Tuning a nanobody against an archaeal putative zinc-binding protein

The nanobody covers a mostly helical patch on its target, a putative zinc-binding protein from Archaea. One helix supplies most of this surface, presenting charged and polar side chains interspersed with leucines. All structures and binding effects described here come from computation rather than measurement.

Target sequence: MEAGKQEECLCGGGPILVYACSGGSNVGQISNEVAKLLAVSGRARMSCAAGIGGHVGGIVESARAAEMSVVIDGCPLACAKKSFEHLGLKPGMHVVITDLGIKKSYNLNSVRKEEVDLVLNHVANRLPTPTKVQI

Starting nanobody: QVQLVESGGGLVQPGGRLRLSCAASGFTTNSYVLQWYRQSPGTERELVAAIALKTGITDYGDSVKGRFTISRDNAKTTVYLEMNSLKPEDTATYYCSAYREFDNYWGRGTQVTVSS

Backbone model:
């Protein structure tokens, strides 16, 4: 349960958690930006892929309790997905950014906003729809 | 201000083809993602196709992949949806959208009806 005064969704299920590879390439950085934008907009909570890979108990337990884990990898190496697999966990959604046609580059200045928005839109349209709150 | 005007909708038989157009104006940048959504009465809007306007990179909804093609004409700021192998379940109002960081601009929609 997040701290603060924000109204908790009563639509059932645990939170949607998003994990980005956050690697040292443009597509790795796109993964991070998408995860951040999902979190800032309230559509998901961003968690730490490094904590999954490091077997950090609280982070792992949050992943087990989540309604869905969204895992965003930049490229086919799939480092974030592999961290889940080491724990016997299967992501609810796995996105590989290069599969959307965005070419990998180690030039970090080549991250383009429309590429971030394309990936963001791809993920956002595939998230579960919240159950309506009865009045 | 961004303005989006759809055209090309109509009545077509199953197995038929249609081409939708979206004339977009008022962009101050070409960083928008242009998209087609559709909605039938009693359903939620469904993503059909998207194109990153600057780079031409595309995305498709699972139900239309392989049948529909999104494309652009940057010289005229027009986005197209080529719809092939149309099915009755493709019947919907089709909306053009310009998308940037959850900020959406919407057209008025154009009706597509697939019926024998």
């Amino acid at each position: 349960m997040e701290a603060g005064k924000q109204e908790e969704c009563l639509c059932g299920g645990g939170p949607i958690l998003v994990y980005a590879c956050s690697g040292g390439s443009n597509v790795g950085q796109i993964s991070n930006e998408v995860a951040k934008l999902l979190a800032v907009s309230g559509r998901a909570r961003m968690s730490c892929a490094a904590g999954i890979g490091g077997h950090v108990g609280g982070i792992v337990e949050s992943a087990r309790a989540a309604e869905m884990s969204v895992v965003i990898d930049g490229c086919p190496l799939a480092c974030a997905k592999k961290s889940f697999e080491h724990l016997g966990l299967k992501p609810g959604m796995h996105v590989v950014i290069t599969d959307l046609g965005i070419k990998k580059s180690y030039n970090l200045n080549s991250v383009r906003k429309e590429e971030v928005d394309l990936v963001l839109n791809h993920v956002a349209n595939r998230l579960p729809t919240p159950t309506k709150v009865q009045i | 201000q961004v303005q989006l005007v759809e055209s090309g909708g109509g009545l077509v038989q199953p197995g038929g083809r249609l081409r939708l157009s979206c004339a977009a104006s008022g962009f101050t940048t070409n960083s928008y993602v242009l998209q087609w959504y559709r909605q039938s009465p009693g359903t939620e809007r469904e993503l059909v196709a998207a194109i990153a306007l600057k780079t031409g990179i595309t995305d498709y909804g699972d139900s239309v992949k392989g049948r529909f093609t999104i494309s652009r004409d940057n010289a005229k700021t027009t986005v197209y949806l080529e719809m092939n192998s149309l099915k009755p379940e493709d019947t919907a109002t089709y909306y053009c959208s310009a998308y940037r960081e959850f900020d959406n601009y919407w057209g008025r929609g154009t009706q597509v009806t697939v019926s024998s």

Residues are numbered sequentially along each chain, without an antibody numbering scheme. Each mutant is built on the current lead and compared with it, beginning with the starting nanobody.

The first mutant is Lys54→Arg/Ile57→Phe, in the binder's CDR2. Lys54 rests against target Glu114 and shares a backbone hydrogen bond with it, while Ile57 lies on the target loop residues Gly101 and Ile102. The mutant is predicted to bind much worse. It cannot be placed reliably on the target, so there are no new contacts to inspect, though either larger side chain might crowd the site.

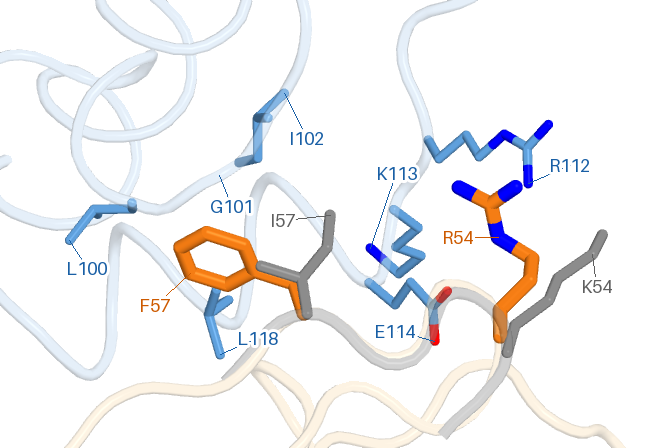
Lys54→Arg/Ile57→Phe laid onto the lead's pose, with old side chains in gray, new ones in orange, and target residues including Gly101, Ile102 and Glu114 in blue. The close-ups each come from a single predicted structure, whose polar contacts are dashed; the text counts only contacts that most of the models share.

Thr55→Ile/Asp59→Gly changes two polar CDR2 residues. Thr55 touches target Arg112 and hydrogen-bonds to Glu114, and Asp59 makes a hydrogen bond to target His122 and a salt bridge with Arg126. Predicted affinity decreases sharply, and no dependable binding mode emerges. Neither replacement has a side chain capable of those polar bonds, a plausible cause, although the two swaps cannot be judged separately.

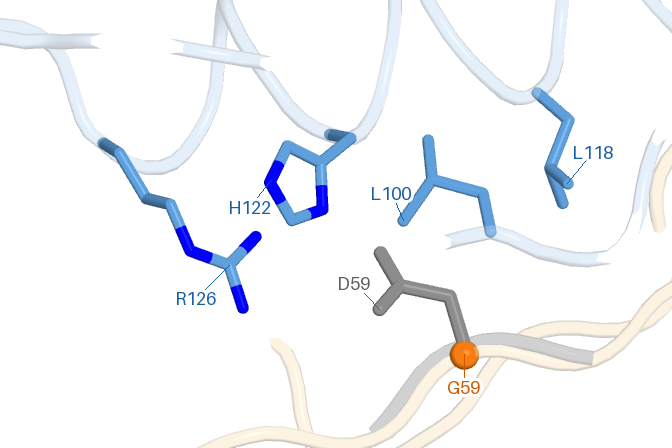
Asp59→Gly laid onto the lead's pose, near target His122 and Arg126.

Arg100→Asn, in CDR3, removes a positive charge that sits close to the target's positively charged Lys113. This mutant is predicted to bind far worse, and its placement is uncertain. The contacts do not explain the loss, a reminder that relieving an apparent repulsion need not help.

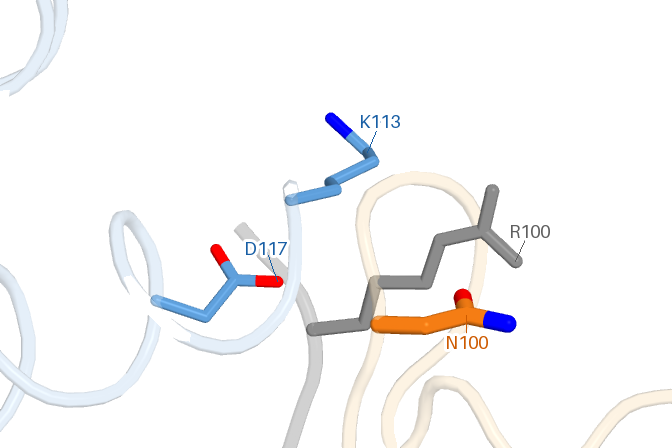
Arg100→Asn laid onto the lead's pose, with target Lys113 and Asp117.

Val33→Glu/Asp59→Leu alters a CDR1 valine nestled against target Asp117 and Leu118, along with the aspartate that engages His122 and Arg126. A large decrease in predicted affinity follows, with no well-defined complex. Glutamate may be repelled by Asp117, and leucine cannot form the salt bridge, so either swap could be responsible.

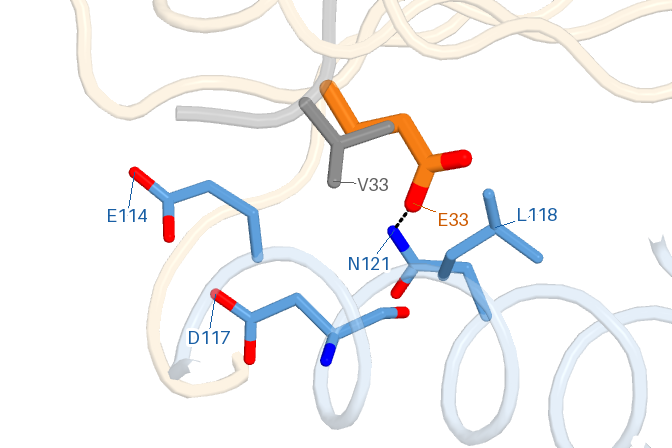
Val33→Glu beside target Asp117, Leu118 and Asn121.

In Ser31→Gln/Glu101→Leu, the CDR1 serine only grazes target Glu114, whereas Glu101 in CDR3 forms a salt bridge with target Lys113 and a backbone hydrogen bond to Asp117. The pair is predicted to bind worse. Its new contacts are unresolved, but losing the charge opposite Lys113 is a reasonable suspect.

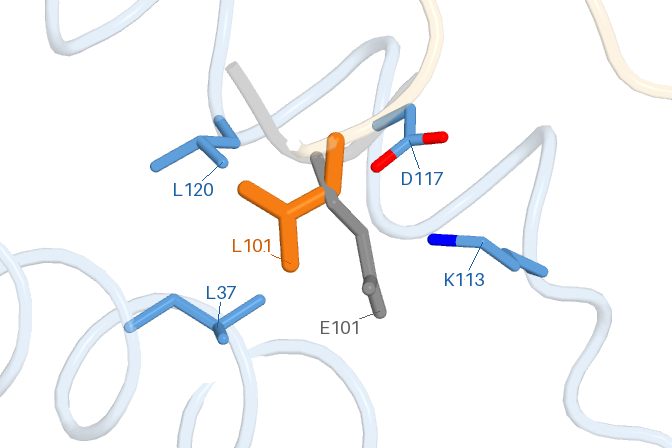
Glu101→Leu with target Leu37, Lys113, Asp117 and Leu120.

Ser31→His/Phe102→Glu changes the same serine and a CDR3 phenylalanine that leans on target Leu37, Ser41 and Leu120. Predicted affinity is essentially unchanged, and the swaps are not kept. His31 still just brushes Glu114, Glu102 finds no lasting partner, and binder residues 54 and 55 lose their hydrogen bonds to Glu114. Why these losses cost so little is unclear.

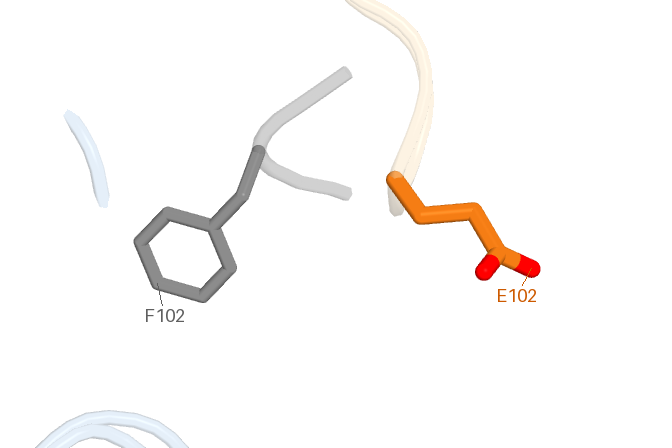
Phe102→Glu, with the earlier binder laid onto the mutant's pose.

Gln35→Asn/Asp59→Tyr shortens a CDR1 side chain that hydrogen-bonds to target Asn121 and replaces the partner of His122 and Arg126 with an aromatic ring. The mutant is predicted to bind much worse and has no trustworthy docked structure. Every swap at position 59 so far removes its charge and accompanies a large loss. This suggests that the aspartate matters, though it has never been changed alone.

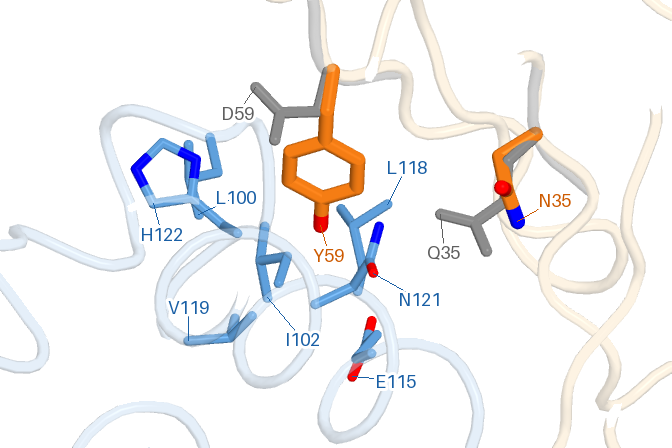
Gln35→Asn/Asp59→Tyr laid onto the lead's pose, near target Leu118, Asn121 and His122.

Phe102→Val puts a small branched side chain where the ring meets target Leu37, Ser41 and Leu120. Predicted affinity decreases, and the binding geometry becomes uncertain. Reduced hydrophobic contact may contribute, but it cannot be the whole explanation, since the mutant carrying glutamate here holds level.

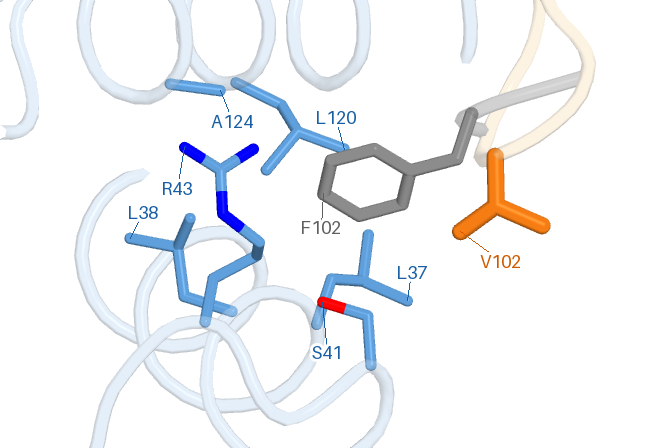
Phe102→Val among target residues including Leu37, Ser41 and Leu120.

Leu53→Ala/Tyr99→Ile trims two side chains. Leu53 in CDR2 has a backbone hydrogen bond to target Glu114, and Tyr99 in CDR3 lies across target Asp117 and Asn121. The mutant is predicted to bind about as well as the current lead, which stays in place. Both new residues only skim those partners, so the original close contacts appear dispensable in this combination.

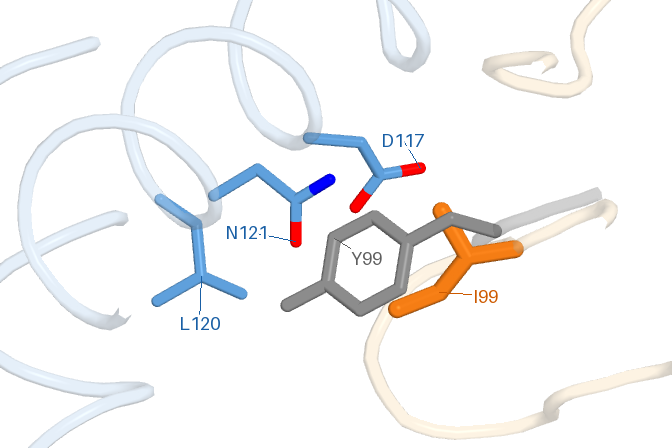
Tyr99→Ile opposite target Asp117, Leu120 and Asn121.

Lys54→His/Phe102→Val replaces the lysine on target Glu114 and again removes the ring from Leu37, Ser41 and Leu120. Predicted affinity holds steady, so the starting nanobody remains the current lead. His54 keeps both the packing and the backbone bond with Glu114, while Val102 makes no consistent contact. Because valine alone is unfavorable, histidine seems to compensate, although the contacts do not show how.

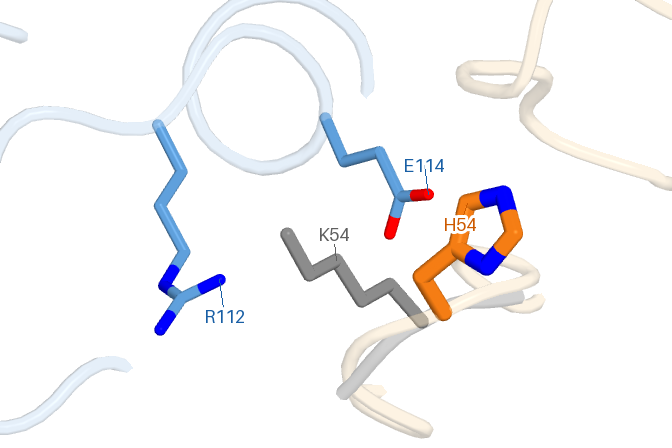
Lys54→His next to target Arg112 and Glu114.

Thr55→Ser/Tyr99→Phe removes a methyl group from the residue touching target Arg112 and Glu114, and a hydroxyl from the ring over Asp117 and Asn121. This mutant is predicted to bind better and becomes the current lead. Ser55 gives up threonine's packing but retains both hydrogen bonds to Glu114, and Phe99 adds target Leu120 to the ring's contacts. A less polar ring may suit that leucine, though either swap could supply the gain.

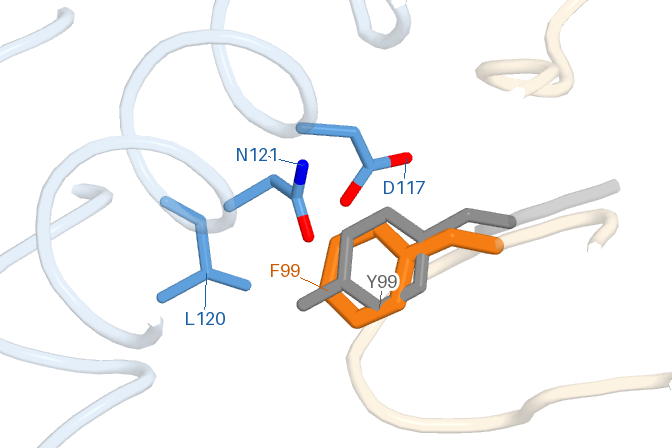
Tyr99→Phe with target Asp117, Leu120 and Asn121.

Val33→Ile/Phe102→Leu enlarges one hydrophobic residue and shrinks another. Val33 sits on target Asp117 and Leu118, and in the current lead Phe102 contacts target Leu37, Leu38, Ser41, Arg43, Leu120 and Ala124. Predicted affinity increases, and both swaps are carried forward. Ile33 keeps valine's partners, while Leu102 makes only glancing contact with Leu37, Ser41 and Leu120. Isoleucine may fill the space against the helix more fully, but its contribution is not isolated.

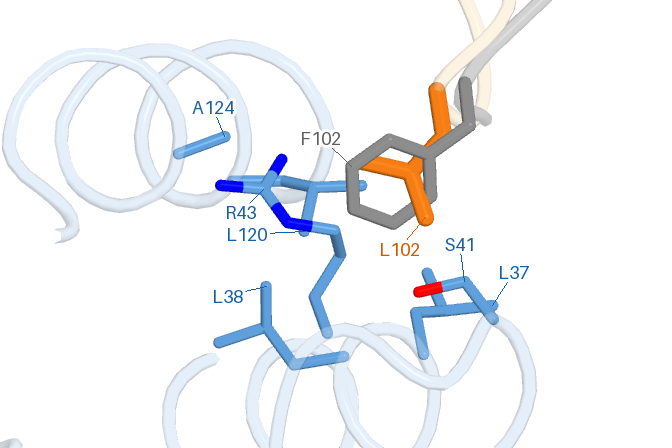
Phe102→Leu near target residues including Leu37, Ser41, Arg43 and Leu120.

Glu101→Asp shortens the acidic residue that pairs with target Lys113 and has a backbone bond to Asp117. There is no appreciable change in predicted affinity, and glutamate stays. Asp101 preserves both interactions but brings its charge close to Asp117, and elsewhere binder Glu44 loses a hydrogen bond to target Thr129. Either acid seems able to serve Lys113.

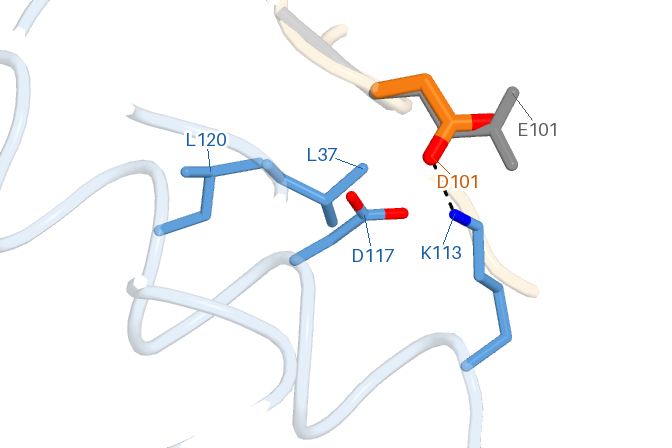
Glu101→Asp beside target Lys113 and Asp117.

Ile33→Arg introduces a long, positive side chain where isoleucine meets target Asp117 and Leu118. The mutant is predicted to bind far worse, with no reliable arrangement on the target. Although Asp117 offers an opposite charge, the site probably lacks room for arginine or shields it from water. The earlier glutamate mutant is also consistent with a preference for a compact hydrophobic residue.

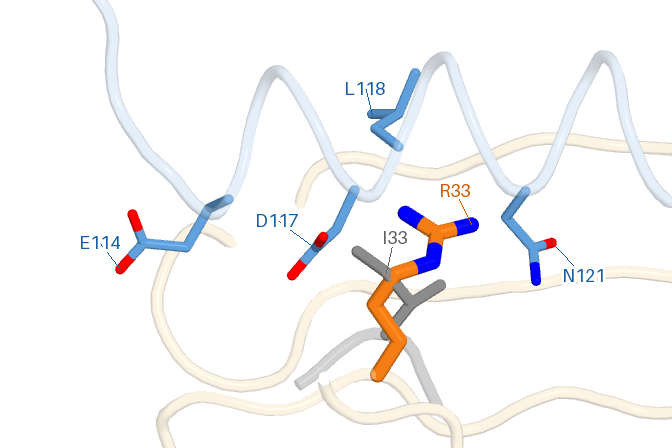
Ile33→Arg with target Glu114, Asp117, Leu118 and Asn121.

Gln35→Asn, now on its own, takes one methylene out of the side chain that hydrogen-bonds to target Asn121. Predicted affinity increases greatly, making this mutant the current lead. Asn35 keeps the bond, and binder Ile33 now also touches Asn121, so the shorter amide may let the helix settle closer. The earlier loss with Gln35→Asn/Asp59→Tyr therefore points toward the tyrosine, although that mutant has a different parent.

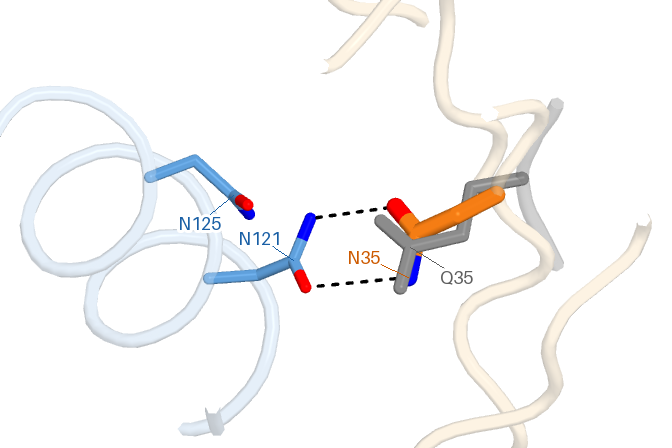
Gln35→Asn facing target Asn121 and Asn125.

The best design overall carries Val33→Ile/Gln35→Asn/Thr55→Ser/Tyr99→Phe/Phe102→Leu. It is predicted to bind far better than the starting nanobody, and its interface is modelled with confidence.

Final nanobody: QVQLVESGGGLVQPGGRLRLSCAASGFTTNSYILNWYRQSPGTERELVAAIALKSGITDYGDSVKGRFTISRDNAKTTVYLEMNSLKPEDTATYYCSAFRELDNYWGRGTQVTVSS

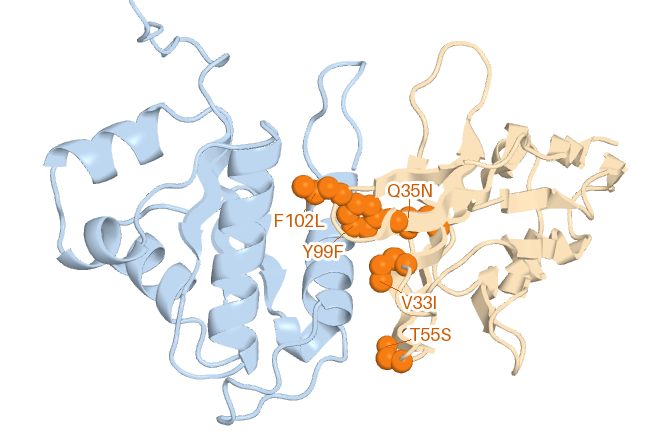
The final complex, with the target in pale blue, the binder in pale orange, and side chains that differ from the start as orange spheres.

Against this target, the predictions favor a close, uncharged fit over the helix residues Asp117, Leu118, Leu120 and Asn121. The binder provides it with isoleucines at 33 and 57, a short amide at 35 and phenylalanine at 99, while its framework residues Tyr37 and Leu47 cover target Asn125. Around this center, the favored designs keep a small hydroxyl side chain at 55 and CDR2 backbone bonds for target Glu114, aspartate at 59 for His122 and Arg126, and an acid at 101 for Lys113. Binder position 102 need not be aromatic, though its effect varies with the accompanying swaps.

The predictions argue against a charge at binder position 33 and against replacing Arg100 with asparagine. More tentatively, since the evidence comes from paired swaps, they also disfavor removing the acids at 59 and 101 or enlarging residues 54 and 57 together. The changes they reward are conservative ones that adjust shape while preserving the polar bonds to the helix.